# Designing a minibinder for a GrpB family protein

The target is a GrpB family protein from Alphaproteobacteria: MPLAKYKAIVVLGYDPAWPTQFEEIKDKLCRLLDGMVADIAHIGSTSVPGLCAKPKIDVDVVLESEELIPQGVERLKLAGYTYHGNKYNDGMWAFTTGRSSFGERVYLCAPGTPTHQKRLFFRDHLRANPEDSATYGELKQRLASETDNDWDHYTGNKGSFCSLHRKKGRLTPHSSGQITQGSHCSRDP

The starting binder: QSSPEKIKKVIEELQSAKSQDEVADILEDHLFKSKLFKEMSIEAAELFLKLLGKLGFDDDADDDEDDDETFESILERFIKALEKQQ

Computed backbone of the complex, before any changes:
């Protein structure tokens, strides 16, 4: 039962710490990619308040131009990111790291990349439509549970790397959330 | 226009699509903006999530064990699931 039952979809309830974790990642990326960044955006399900998600922070980095992509790729590889390439041949160069208790998925792209625009639409639509967000979250939870004949939704340690399940009476040691909104890597407010 | 009629139109547009970008536009316009995804059967909803992952909207829906399944195969199954609920 093990192989067919362990679907990759692991979904946790929304964690209000996710925006703070994004800001920490953004600050790091601003330093690693100094001089090259046009924008850094929190995308994916962790960017939508109240939406359940895999506990991975998804980040799109728009570089100042397409010509900078090779240098950006090199800088992230040297910083310890695992490079996955332009996975879907859509102009999004993918990276992951598991340095913290949450994973990161970082994408480099050029200005105007259509996939990036789709990700912004997805985020903005769900942020503006809480009912749609709730329905989408329910669908993800159903998919996760329906593939688990023995995964056992109750005993499954879904947040094994995210067991600091915070908002329901657990304490998250997350106090170092210095917010550097003023980084010139950021877009104007 | 009723949900069955809107779904029929979406099916026709998906059957005529010539690229992944066209499919993504159709999904964005009809299923999200028109809120038709709330009207999907469970089978259609599962395939919808797989398409979102393959199209890059949200990676949470990916890592399926069917890594060998092509985008075209998933799309065909999605269309059939929509037709079935008609």
């Amino acid at each position: 039962m093990p192989l067919a039952k362990y679907k990759a979809i692991v979904v946790l309830g929304y964690d209000p710490a996710w925006p703070t974790q994004f800001e920490e990642i953004k600050d790091k990326l601003c330093r690693l990619l100094d001089g090259m960044v046009a924008d850094i955006a929190h995308i994916g399900s962790t960017s939508v308040p109240g939406l359940c998600a895999k506990p991975k922070i998804d980040v799109d980095v728009v570089l100042e131009s397409e010509e900078l992509i090779p240098q950006g790729v090199e800088r992230l590889k040297l910083a310890g990111y695992t490079y996955h390439g332009n996975k879907y041949n859509d102009g999004m160069w993918a990276f992951t790291t598991g340095r913290s208790s949450f994973g990161e998925r970082v994408y480099l792209c050029a200005p105007g990349t259509p996939t990036h625009q789709k990700r912004l639409f997805f985020r903005d639509h769900l942020r503006a439509n809480p009912e749609d967000s709730a329905t989408y979250g329910e669908l993800k939870q159903r998919l996760a549970s329906e593939t688990d004949n023995d995964w056992d939704h109750y005993t499954g340690n879904k947040g094994s790397f995210c067991s600091l399940h915070r908002k329901k009476g657990r304490l998250t040691p997350h106090s170092s959330g210095q917010i550097t909104q003023g980084s010139h890597c950021s877009r104007d407010p | 226009q009723s949900s069955p009629e809107k779904i029929k139109k979406v099916i026709e547009e998906l059957q005529s699509a010539k690229s992944q970008d066209e499919v993504a536009d159709i999904l964005e316009d009809h299923l999200f903006k028109s809120k038709l995804f709330k009207e999907m059967s469970i089978e259609a909803a599962e395939l919808f999530l797989k398409l979102l992952g393959k199209l890059g909207f949200d990676d949470d829906a990916d890592d399926d064990e069917d890594d060998d399944e092509t985008f075209e195969s998933i799309l065909e199954r999605f269309i059939k699931a929509l037709e079935k609920q008609q």

All structures and binding effects here are model predictions, and experiments might show otherwise.

## The third helix and the acidic loop

Is the binder variant with I42M and L52M a gain or a loss? Seemingly neither: predicted binding is similar, so the starting design remains the parent sequence. In the third helix, M42 rests against target R142, which isoleucine only grazed, while M52 trades target Y136 for F122. Exchanging one hydrophobic side chain for another may simply redistribute contact.

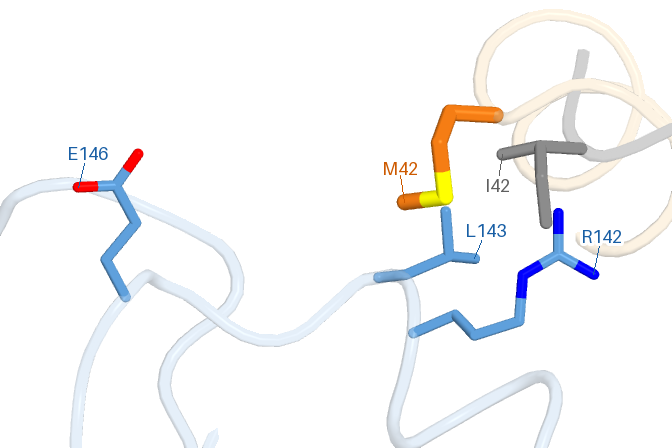
I42M near target R142, L143 and E146, with the old side chain gray, the new one orange and target residues blue. Throughout, dashed lines are the polar contacts of just the one model drawn; the discussion ignores those that don't recur across predictions.

Would the binder bind better or worse after D58S and D63Y? About the same, by prediction, and neither is kept. In the acidic loop, S58 gives up hydrogen bonds to target S45 and Y136, while Y63 only brushes the target. Removing a negative charge near the target's own D58 may offset the lost bonds.

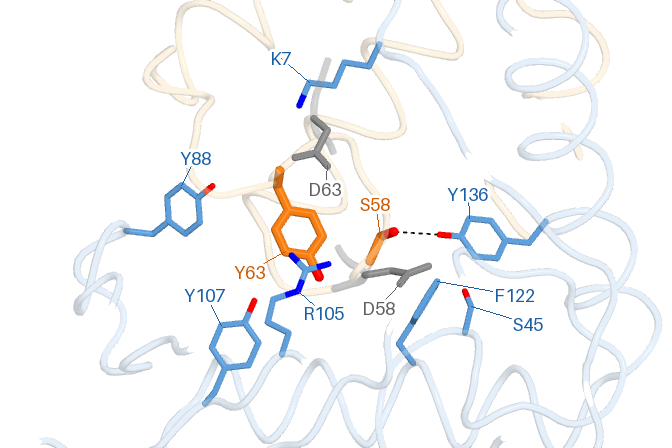
D58S and D63Y with target S45, Y88, F122 and Y136.

Does pairing K35Y with D58S damage the interface? No, predicted binding holds, and the parent sequence stays. Y35, in the loop after the second helix, loses lysine's salt bridge to target D132. S58 again lacks aspartate's hydrogen bonds but touches target F122 as the binder shifts. Neither original side chain appears essential in this setting.

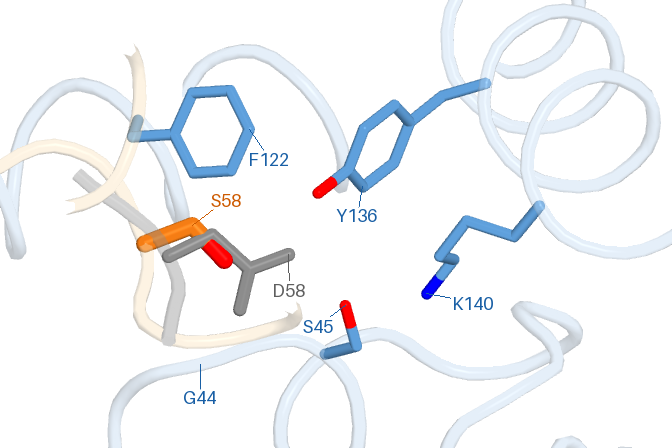
D58S with target S45, F122 and Y136.

Does binding go down after D60N? No, it is predicted to go up, and this variant becomes the parent sequence. The loop aspartate formed salt bridges with target R105 and K140 but also lay near target D58. Neutral asparagine instead hydrogen-bonds to target Y136, while binder A61 gains a backbone hydrogen bond to target K54 and binder D63 pairs with target K56. Less repulsion and rearranged loop contacts plausibly outweigh the lost bridges.

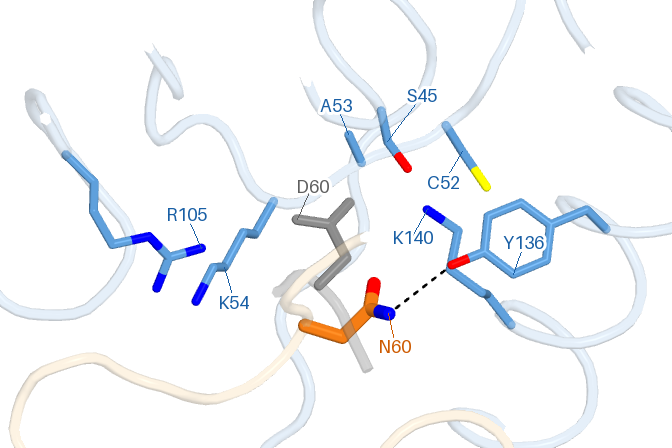
D60N with target K54, R105, Y136 and K140.

## The second helix and nearby loops

Does the variant with E28L and D66Y gain or lose affinity? It gains predicted affinity, and both substitutions are carried forward. In the second helix, E28 lay against target F121, whereas L28 meets F122. Leucine should suit this aromatic patch better than a charged group. Loop position 66 makes no lasting contact either way, though its contribution cannot be separated.

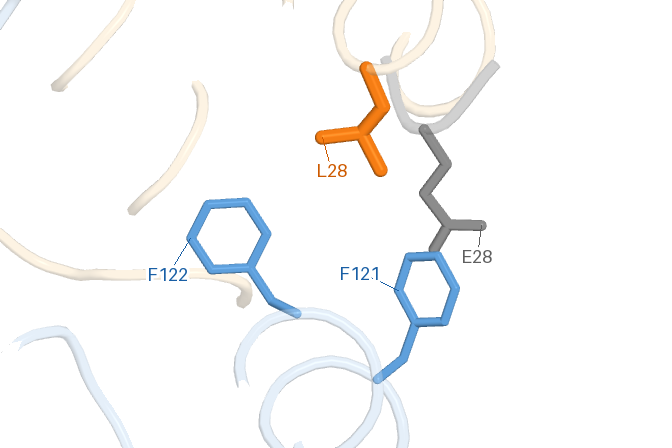
E28L beside target F121 and F122.

After Q20R and F57L, does the binder hold the target more or less tightly? More tightly, the prediction suggests, and both join the parent sequence. R20, in the second helix, reaches target Y88, where glutamine had no stable partner. Loop residue L57 keeps phenylalanine's contact with target K118 but leaves F122. Binder A24 and L28 now also touch K118, and binder D25 forms a salt bridge with it. The smaller leucine may let the helix settle around this lysine, although either substitution could be responsible.

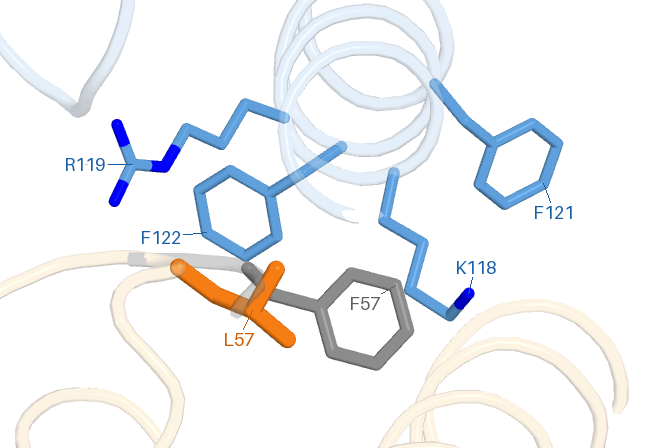
F57L with target K118, R119 and F122.

Is combining R20E, D25K and D64V a gain or a loss? A large predicted loss, so all are discarded. The helix charge reversals remove R20's contact with target Y88 and D25's salt bridge to target K118, and loop residue V64 cannot keep aspartate's hydrogen bond to target S100. The binder shifts, pulling its A24 and L28 off K118. Replacing that lysine's acidic partner with another lysine is a plausible cause, but is not tested alone.

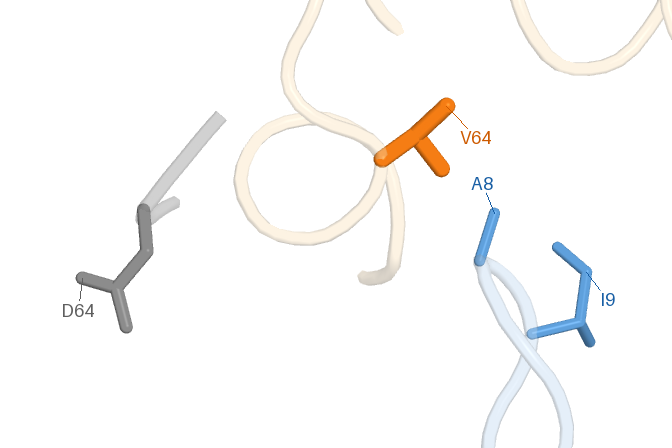
D64V near target A8 and I9, with the old binder laid onto the new pose.

Would binding be better or worse after K35N? It is expected to be similar, and the parent sequence is unchanged. The shorter, neutral asparagine loses the loop's contact and salt bridge with target D132. Together with the earlier tyrosine variant, this suggests the bridge adds little, perhaps because water competes for both charges.

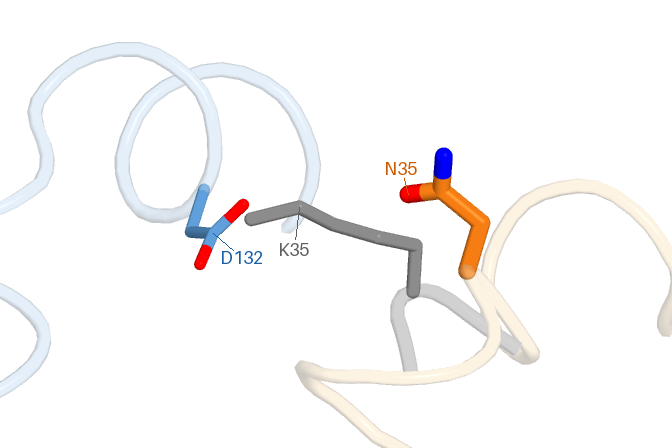
K35N near target D132.

Do F32L, L47Y and D68S together damage the interface? No, they are predicted to benefit binding, and all are carried forward. In the second helix, L32 keeps contact with target F122 and H125 but releases L126. Binder K33 now reaches H125, and binder K38 forms a salt bridge with target D132. Position 47 in the third helix and loop position 68 stay clear of the target. A smaller residue at 32 may let its neighbours approach, though the credit belongs to the set.

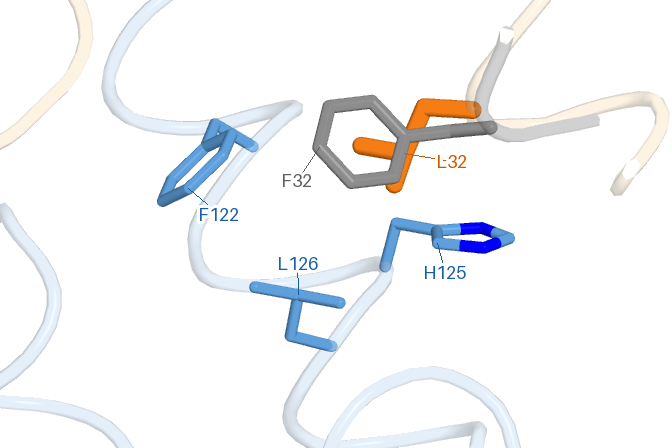
F32L with target F122, H125 and L126.

## The third helix and its surroundings

Does binding go down after A45K and L49V? No, it stays level in the prediction, and neither is adopted. In the third helix, K45 touches target L139 as alanine did, probably through its hydrocarbon stem. V49 retains target Y136 and L143 while exchanging K140 for L139. The binder shifts, gaining a salt bridge from its E46 to target R142 but losing R20's contact with target Y88, so these changes may cancel.

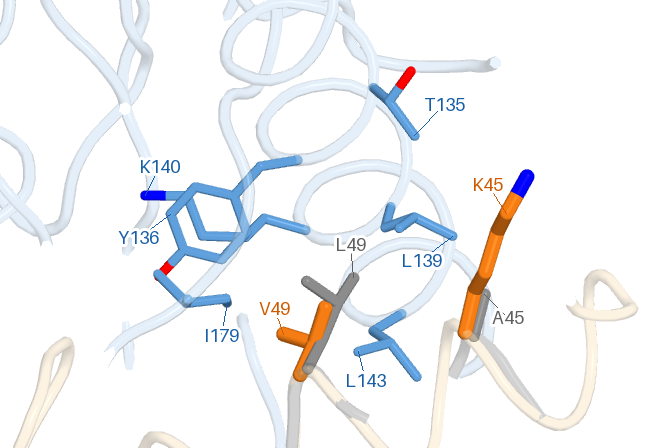
A45K and L49V with target Y136, L139, K140 and L143, the old binder laid onto the new pose.

Does the D59F variant gain or lose affinity? It loses predicted affinity and is dropped. The loop aspartate only skimmed target K54 and R105, whereas phenylalanine lies against R105 and Y107. Elsewhere, however, binder F37 and K38 lose touch with target D132. Accommodating the ring may disturb the fit farther away, so new local contact need not mean a better interface.

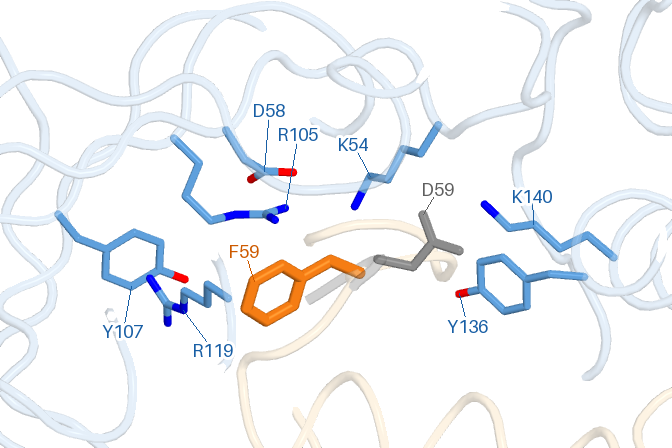
D59F with target K54, R105 and Y107.

After D21S and L52I, is binding tighter or looser? Looser, by prediction, so the parent sequence stands. S21, in the second helix, hydrogen-bonds to target K118, which aspartate rested against. I52 moves from target Y136 to F122, and the shifted binder loses contacts with target H125 and T135. Methionine made the same switch without apparent cost, so the switch alone is a poor explanation. Isoleucine's branching near the backbone, less favorable in helices, or the lost charge at 21 may matter.

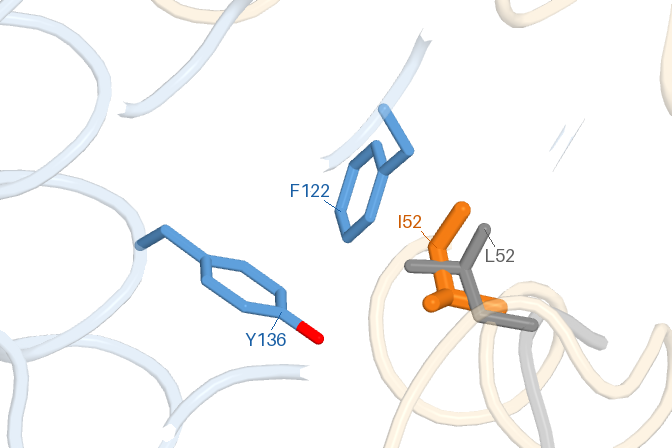
L52I between target F122 and Y136.

Is the variant with A24E, K50W and D58Y a gain or a loss? Seemingly a large loss in predicted binding, and none is retained. E24 adds a salt bridge from the second helix to target K118, and W50 in the third leaves target Y6 for L3. Y58 touches target K140 but forfeits aspartate's salt bridge to it and hydrogen bonds to target S45 and Y136. The binder moves, and its L28 and K33 leave target F121. Since serine was tolerated at 58, added bulk at any of these sites seems a likelier cause than lost bonds alone.

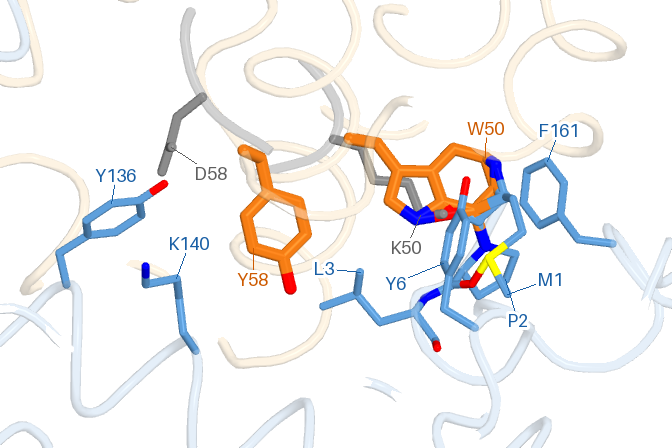
D58Y and K50W with target L3, Y6, Y136 and K140.

## The loops flanking the third helix

Would the binder bind better or worse after K38Y? Neither, according to the prediction, so lysine stays. Both side chains lie against target D132 and T135. Tyrosine replaces the salt bridge with hydrogen bonds to these residues and to the backbone of target E131 and D132, apparently an even exchange on this polar surface.

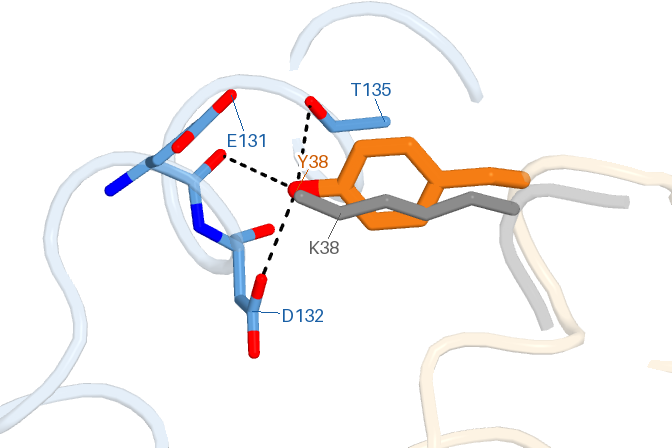
K38Y with target E131, D132 and T135.

Do S16A and D59P damage the interface? No, binding is expected to hold, and the parent sequence is unchanged. Position 16, in the first helix, has no lasting target contact before or after. P59 nestles against target I43, D58, Y107 and R119, much closer than aspartate's passing contacts, but the binder shifts and its D58 loses the salt bridge to target K140. Compact proline may fit here more easily than phenylalanine, though without net benefit.

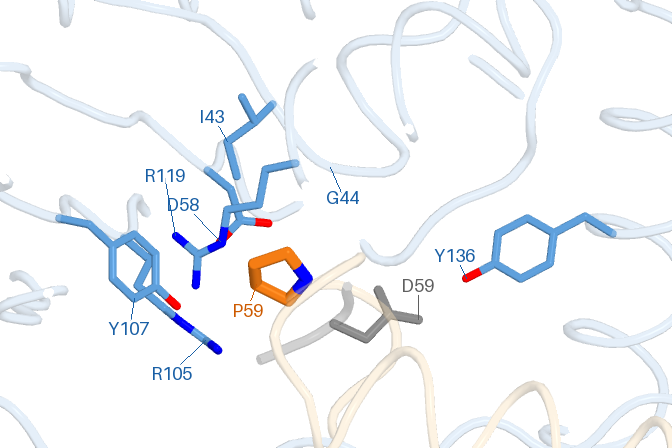
D59P with target I43, D58, Y107 and R119.

Does binding go down after L55F and L57D? Yes, it is predicted to fall sharply, and both are rejected. F55, at the end of the third helix, loses leucine's faint contact with target T115. D57 abandons target K118 despite their opposite charges, and the displaced binder loses K33's contacts with target F121 and H125. Position 57 probably needs a nonpolar group against the lysine's stem, though F55 may share the blame.

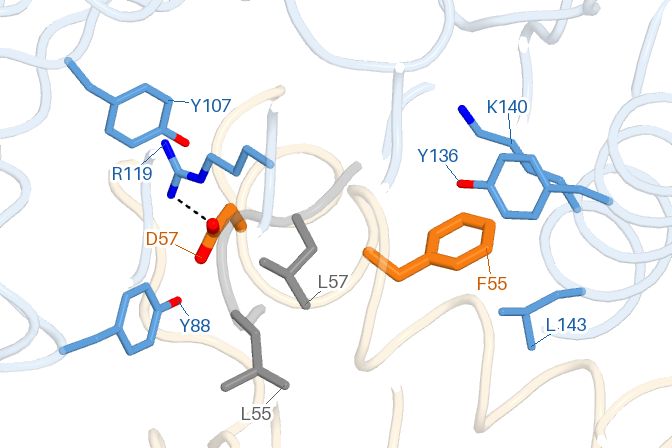
L55F and L57D with target Y88, Y107, R119 and Y136, the old binder laid onto the new pose.

## What this target wants

The best design carries Q20R, E28L, F32L, L47Y, F57L, D60N, D66Y and D68S. It has a confidently modelled interface and is predicted to bind far better than the start.

Its sequence: QSSPEKIKKVIEELQSAKSRDEVADILLDHLLKSKLFKEMSIEAAEYFLKLLGKLGLDDNADDDEYDSETFESILERFIKALEKQQ

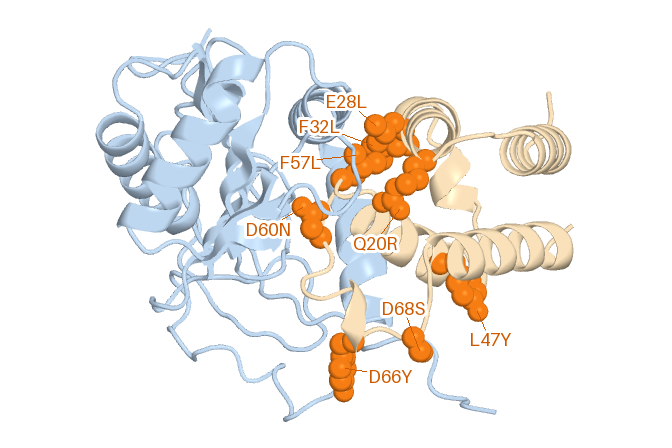
The final complex, with the target pale blue, the binder pale orange and side chains that differ from the start as orange spheres.

The predictions favor moderately sized hydrophobic side chains, with leucines at binder positions 28, 32 and 57 covering target K118, F121, F122 and H125. Around these, they favor small A24 and acidic D25 beside target K118, and R20 against target Y88. Binder F37, A45, L49 and L52 supply largely nonpolar contact along target Y136, L139 and L143. Most of these preferences are inferred from combined substitutions or from contacts.

The clearest single preference is neutral asparagine over aspartate at binder position 60. Binder D58 bonds to target S45, Y136 and K140, although serine was tolerated in earlier variants, and the salt bridges from binder K35 and K38 each look replaceable.

The predictions argue against phenylalanine at binder position 59. Less certainly, they disfavor charge reversals at 20 and 25, aspartate at 57, D21S combined with L52I, and added bulk at 24, 50, 55 or 58.